Q: What surface of the target does the binder cover? The target is a response regulator transcription factor from Ferruginibacter, possibly just one domain of it, and the binder is a nanobody.

Target sequence: MTTILIVDDEPDLLRMVSIALSLENFETLTAATKNQAVAILHHAIPDLIILDVNLSGHDGRDFCKELKSNTAFKHIPVLLYSADQQKLADFELCNADAVLAKPFDIWQLTATVKRLAIKVRLT

Starting nanobody: QVQLQESGGGLVQAGGSLRLSCAASGSSLSNKPMGWYRQAPGKQREFVAISNSMNSIYAGSVKGRFTISRDNAKNTVYLQMNSLEPEDTAVYYCNVHLGYTQYWGQGTQVTVSA

A: It covers a helical face bearing the target's Pro11, charged Asp12 and Arg15, and hydrophobic Met16, Ile19, Ala20 and Leu23, plus the neighboring stretch from Pro103 to Ile106. Numbering is sequential along each chain, with no antibody scheme. All structures and outcomes here come from computation, and none from experiment.

Q: The binder's Ile57, in CDR2, rests against the target's Met16, Ile19, Ala20 and Leu23. Say whether I57M raises binding.

A: It doesn't; predicted binding is flat. Methionine keeps those contacts and reaches the target's Trp107, so it seems an equivalent hydrophobic filler. The starting design remains the incumbent, the best so far, on which each new mutant is built.

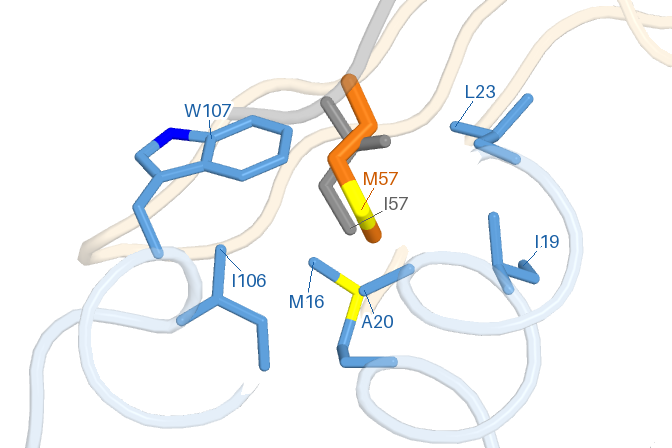
I57M is shown with the old side chain gray, the new one orange, and target Met16, Ile19, Ala20, Leu23, Ile106 and Trp107 blue. Each close-up shows one of several predicted models, with close polar atoms joined by dashes; the description keeps to bonds found in a majority of the models.

Q: In CDR1, Lys32 forms a salt bridge with target Asp12. In CDR3, His97 lies against and hydrogen-bonds to target Arg15, while Gly99 grazes target Pro11 and Asp12. Estimate whether combining K32N, H97F and G99V improves, impairs or maintains binding.

A: It likely impairs it severely, and the mutant cannot be placed reliably. Losing polar partners for the target's charges is a plausible cause, but the edits cannot be separated.

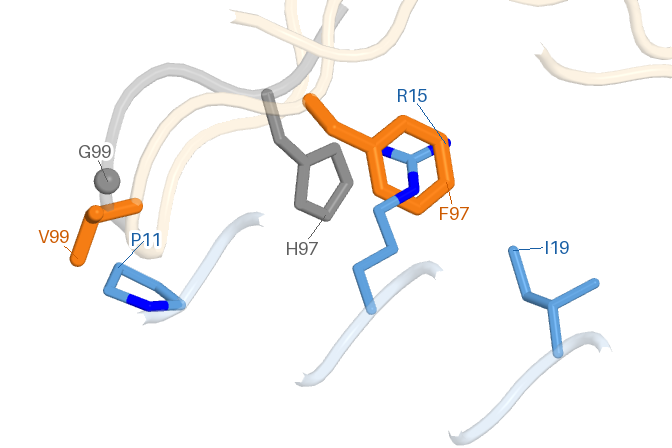
G99V and H97F are laid onto the incumbent's pose near target Pro11, Arg15 and Ile19.

Q: In CDR2, Ile50 touches target Met16 and Ile19, Ile57 covers its hydrophobic patch, and Ala59 just reaches target Leu23. Do I50F, I57M and A59W together tend to improve or spoil binding?

A: They tend to spoil it badly in the prediction, and no convincing complex emerges. Since I57M alone is tolerated, one or both aromatic rings probably crowd the interface.

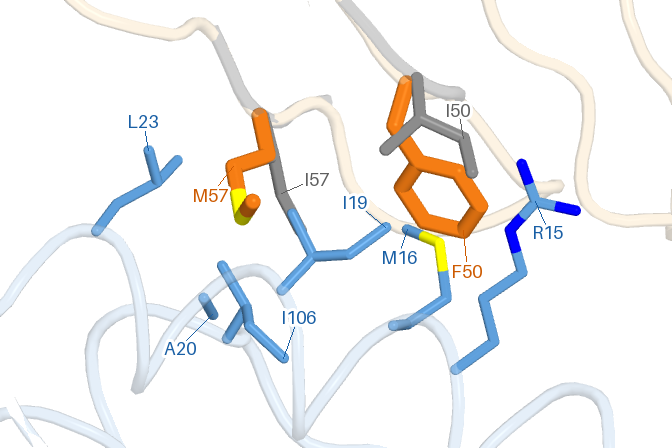
I57M and I50F are overlaid on the incumbent's pose beside target Arg15, Met16, Ile19 and Leu23.

Q: Does K32L, replacing the binder's salt-bridge partner for target Asp12, cost us anything in binding?

A: Yes, predicted binding drops, and the binder's placement becomes uncertain. Leucine cannot pair with a carboxylate and may suit this polar edge poorly.

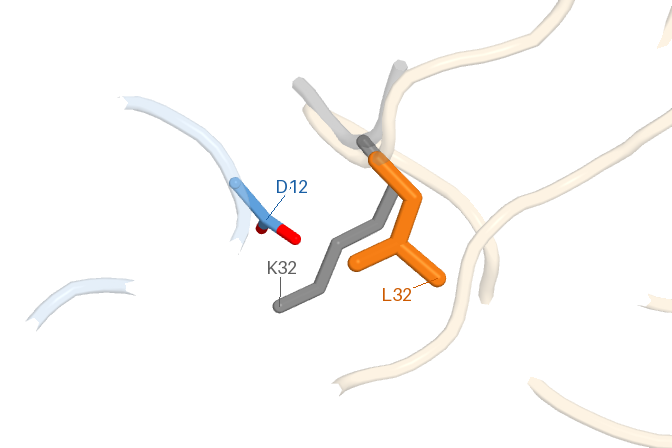
K32L appears beside target Asp12.

Q: The binder's Ser51 and Ala59 skim target Met16 and Leu23 respectively, and its Ile57 sits against both. Say whether S51D with I57T and A59V raises binding.

A: It doesn't; it sharply lowers predicted binding, leaving no dependable arrangement. A charge near a hydrophobic surface or a smaller residue at binder position 57 could be responsible, though neither is isolated here.

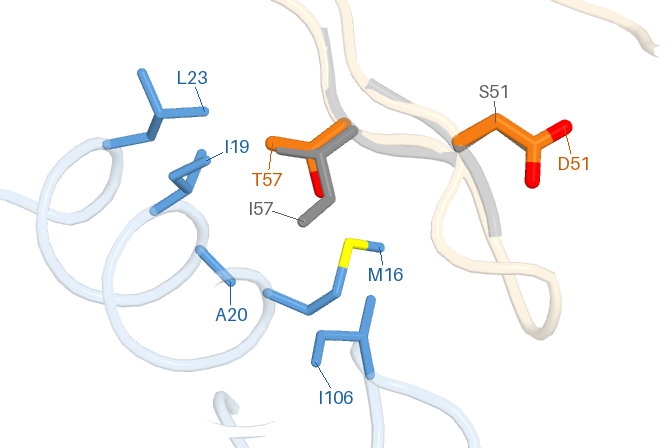
I57T and S51D are superimposed on the incumbent's pose with target Met16, Ile19, Ala20, Leu23 and Ile106.

Q: Estimate what I57S alone does to binding, given the isoleucine's contacts with target Met16, Ile19, Ala20 and Leu23.

A: It likely impairs it greatly. The model finds no trustworthy fit, presumably because serine is too small and polar for a patch that isoleucine and methionine both cover.

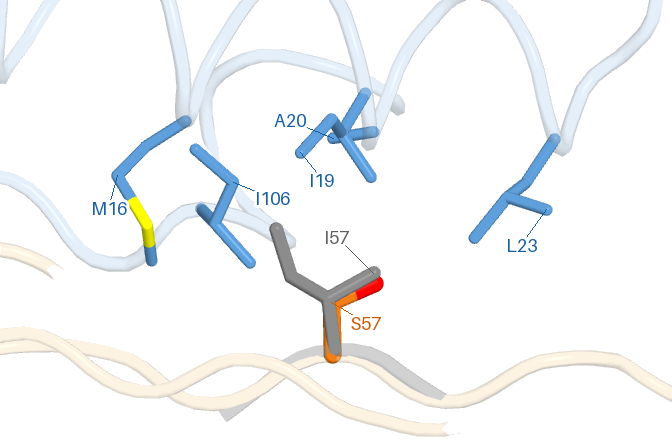
I57S is laid onto the incumbent's pose facing target Met16, Ile19, Ala20, Leu23 and Ile106.

Q: Asn52, in CDR2, leans on target Met16. Does N52V tend to improve or spoil binding?

A: It is predicted to spoil it badly, with no clear binding mode. Valine might seem a natural neighbor for methionine, but its branching close to the backbone may not fit here.

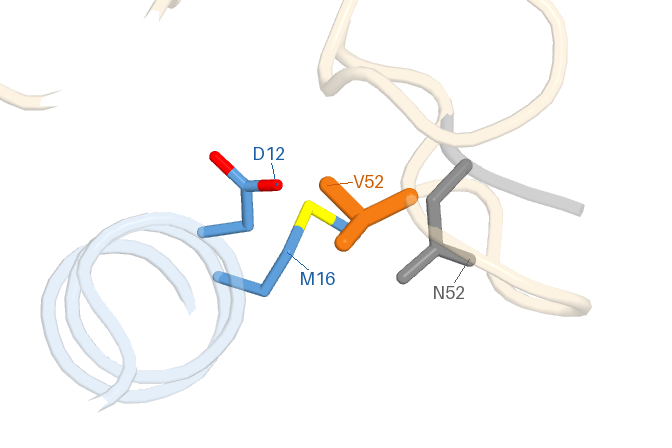
N52V is overlaid on the incumbent's pose near target Asp12 and Met16.

Q: The binder's His97 lies along target Arg15 and hydrogen-bonds to it. Does H97Q cost us anything?

A: No, it gains predicted binding, and this mutant becomes the incumbent. Glutamine stays against Arg15 without the hydrogen bond, so the contacts don't explain the gain. A flexible, neutral amide may simply settle more easily there.

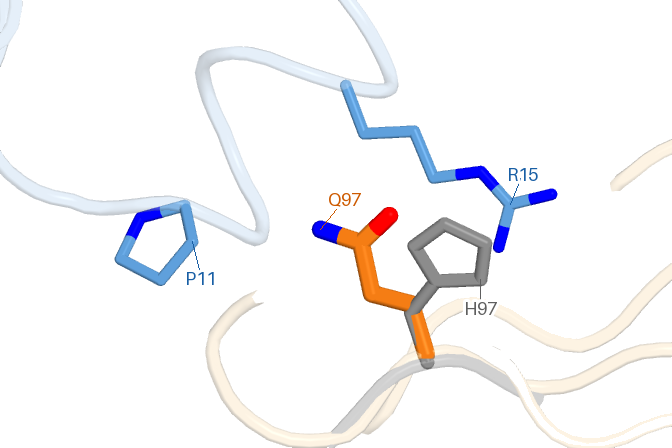
H97Q is shown with target Pro11 and Arg15.

Q: Say whether Q97D, replacing that new glutamine against target Arg15, raises binding.

A: It doesn't; computed binding falls steeply, and the docking is unreliable. Opposite charges look attractive, but aspartate may be too short, or be repelled by the target's nearby Asp12.

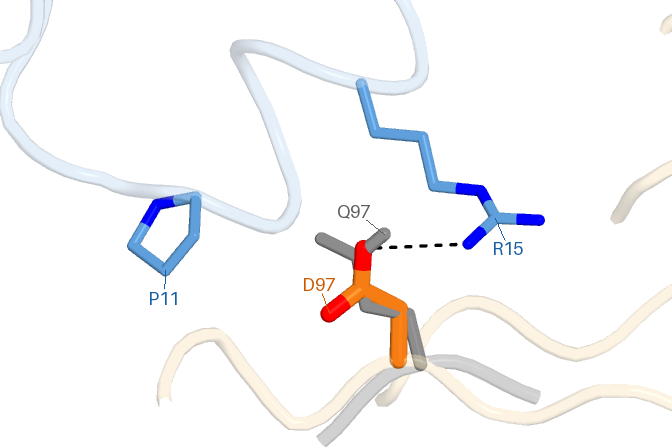
Q97D is shown with target Pro11 and Arg15.

Q: In the incumbent, Ile57 now meets target Met16, Ile19, Ala20 and Ile106. Estimate whether I57T improves, impairs or maintains binding.

A: It likely impairs it heavily, with no well-defined complex. Threonine keeps isoleucine's branching yet fares like serine, which suggests that hydrophobic bulk is what counts.

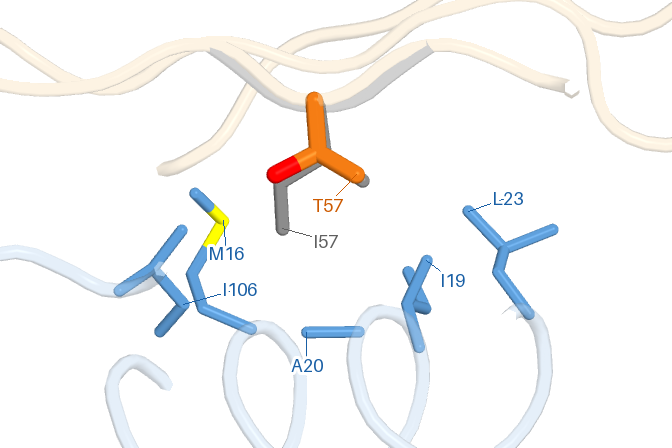
I57T is superimposed on the incumbent's pose against target Met16, Ile19, Ala20, Leu23 and Ile106.

Q: The binder's Gly99 only brushes target Pro11. Does G99Y tend to improve or spoil binding?

A: It seems to do neither in the prediction, so the incumbent stays. Tyrosine makes the same glancing contact, suggesting room for a ring but little for it to grip.

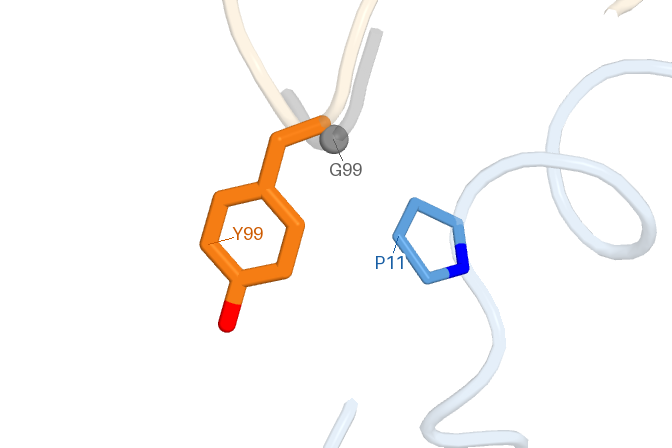
G99Y appears next to target Pro11.

Q: Does N52D, at the binder's asparagine against target Met16, cost us any binding?

A: No, modelled binding improves, and N52D joins H97Q in the incumbent. Aspartate touches Met16 just as asparagine does, so the contacts offer no explanation. It keeps nearly the same shape, and the difference may be electrostatic.

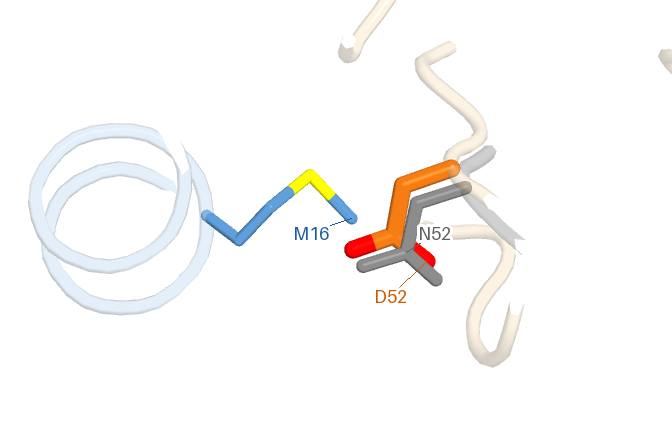
N52D appears next to target Met16.

Q: Pro33, in CDR1, sits against target Asp12 and Met16. Say whether P33L raises binding.

A: It doesn't; it lowers predicted binding. Leucine adds contact with target Arg15 and a backbone hydrogen bond to Asp12, and the binder's Asn55 and Gln97 gain hydrogen bonds. However, the binder's Lys32 loses its salt bridge, its Ile57 leaves target Ile19, and its Gln97 comes off target Arg15. Those losses apparently outweigh the gains.

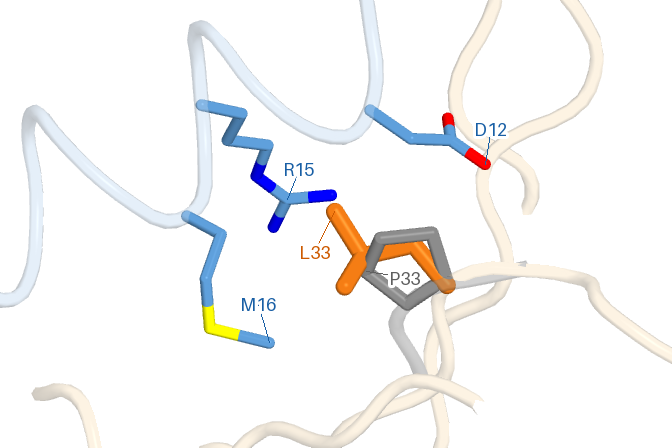
P33L is shown among target Asp12, Arg15 and Met16.

Q: The binder's Leu29 has no steady target contact, its Pro33 meets target Asp12 and Met16, and its Tyr100 rests on target Pro11. Estimate the effect of L29I, P33L and Y100N together.

A: They likely impair binding severely. Leu33 again reaches target Arg15, to which the binder's Gln97 and Gln102 now hydrogen-bond, but the losses seen with P33L recur and Asn100 hardly reaches target Pro11. Losing the ring may add to the damage, though L29I could contribute too.

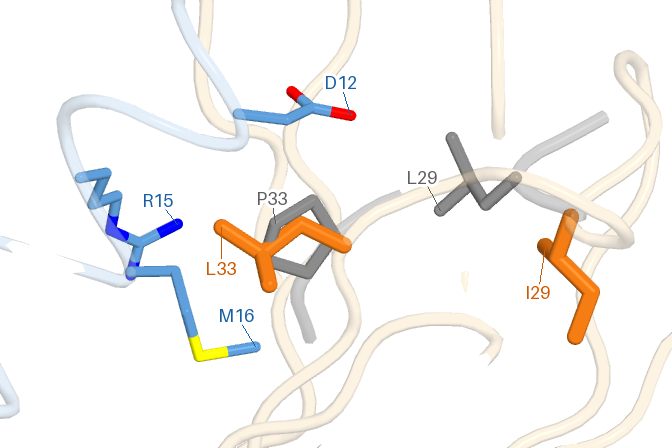
P33L and L29I are shown with target Asp12, Arg15 and Met16.

Q: The binder's Asp52 touches target Met16, while its Pro33 and Tyr100 have the contacts just described. Do P33L, D52Y and Y100N together tend to improve or spoil binding?

A: They tend to improve it in the prediction, and all three enter the incumbent. Tyr52 spans target Asp12, Leu13 and Met16. Leu33 meets target Asp12, Arg15 and Met16, with a backbone hydrogen bond to Asp12, while Asn100 only skims target Pro11. The binder's Asn55 gains contact with target Met16 and a hydrogen bond to the backbone of Phe104, although its Lys32 loses the salt bridge and its Ile57 leaves target Ile19. Tyrosine's broader reach may offset such losses, but no mutant tests D52Y alone.

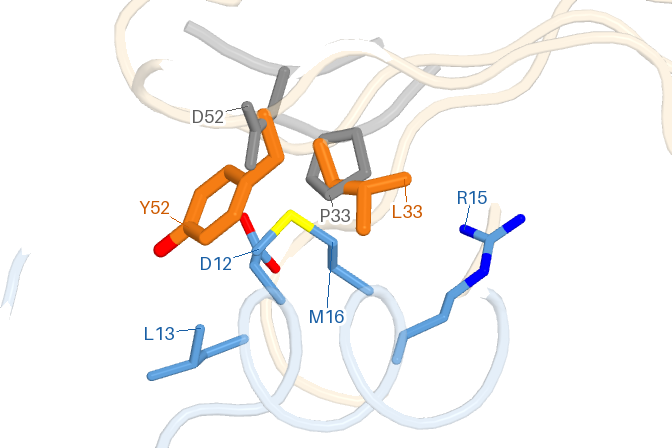
P33L and D52Y are shown with target Asp12, Leu13, Arg15 and Met16.

Q: Does Y52V, removing that ring from target Asp12, Leu13 and Met16, cost us anything?

A: Yes, much of the predicted binding is lost, along with any reliable placement. Valine fares badly here in both backgrounds, whereas asparagine, aspartate and tyrosine are accommodated. Its early branching or lack of a polar group seems a likelier cause than size alone.

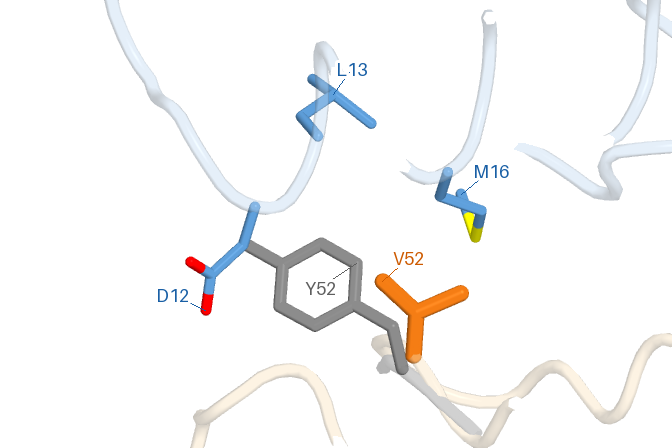
Y52V is laid onto the incumbent's pose beside target Asp12, Leu13 and Met16.

Q: The binder's Lys32 now makes only slight contact with target Asp12. Say whether K32G raises binding.

A: It doesn't; it lowers computed binding. The binder's Gln97 gains hydrogen bonds to target Pro11 and Asp12, but its Leu33 loses the backbone bond to Asp12 and its Gln102 no longer lies against target Arg15. Glycine may loosen CDR1, so lysine could matter even without its salt bridge.

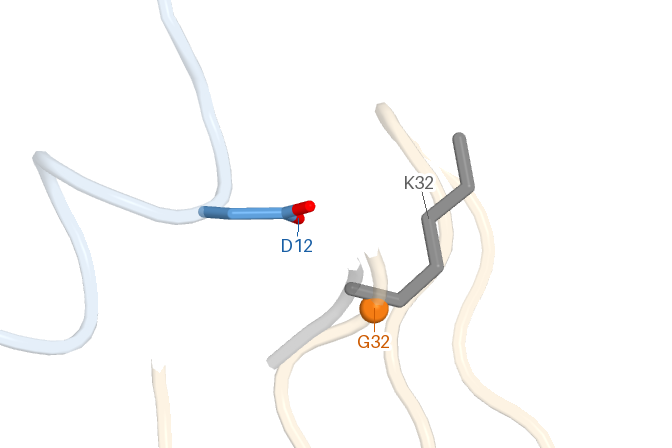
K32G appears beside target Asp12.

Q: Asn55, in CDR2, touches target Met16 and Ile106 and hydrogen-bonds to the backbone of target Phe104 and Ile106. Estimate whether N55V improves, impairs or maintains binding.

A: It likely impairs it greatly, and no credible complex is found. Valine's side chain cannot form those hydrogen bonds, which probably anchor this side of the interface.

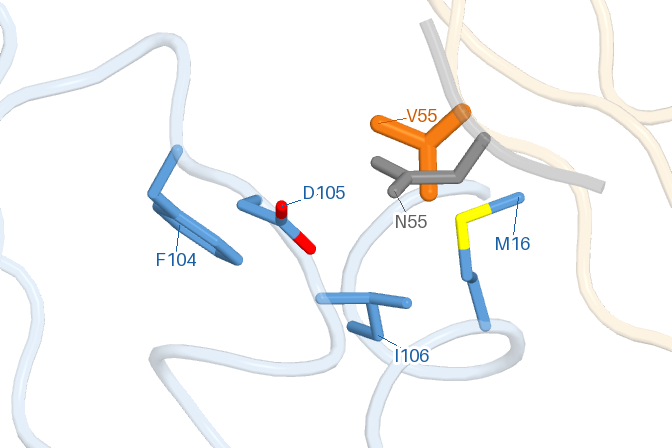
N55V is shown with target Met16, Phe104, Asp105 and Ile106.

Q: Which design is best overall?

A: The incumbent carrying P33L, N52Y, H97Q and Y100N relative to the start. Its predicted binding is far better than the starting nanobody's, and its interface is modelled with confidence.

Final sequence: QVQLQESGGGLVQAGGSLRLSCAASGSSLSNKLMGWYRQAPGKQREFVAISYSMNSIYAGSVKGRFTISRDNAKNTVYLQMNSLEPEDTAVYYCNVQLGNTQYWGQGTQVTVSA

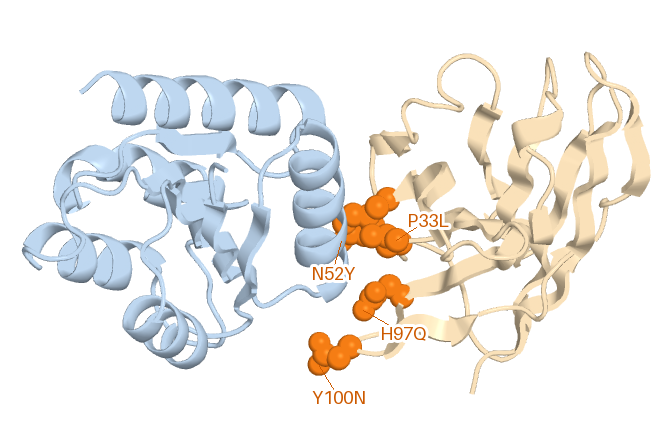
The whole final complex shows the target in pale blue, the binder in pale orange, and side chains that differ from the start as orange spheres.

Q: What does this target want from a binder?

A: The predictions favor hydrophobic cover for target Met16, Ile19, Ala20 and Leu23, supplied by the binder's Phe47, Ile50 and Ile57, with methionine also tolerated at 57. Alongside, the binder's Met54 lies over target Pro103 to Asp105, and its Asn55 offers an amide to the target's backbone.

Around target Asp12 and Arg15, they favor neutral polar side chains: the binder's Tyr37, Asn95, Gln97 and Gln102 all hydrogen-bond to Arg15 in the final model. Tyrosine suits binder position 52 in the company of Leu33 and Asn100, although Leu33 alone is a setback.

On the binder, they disfavor serine or threonine at 57, valine at 52 or 55, aspartate at 97, and leucine or glycine in place of Lys32. Adding aromatic bulk at 50 and 59 together also looks unfavorable.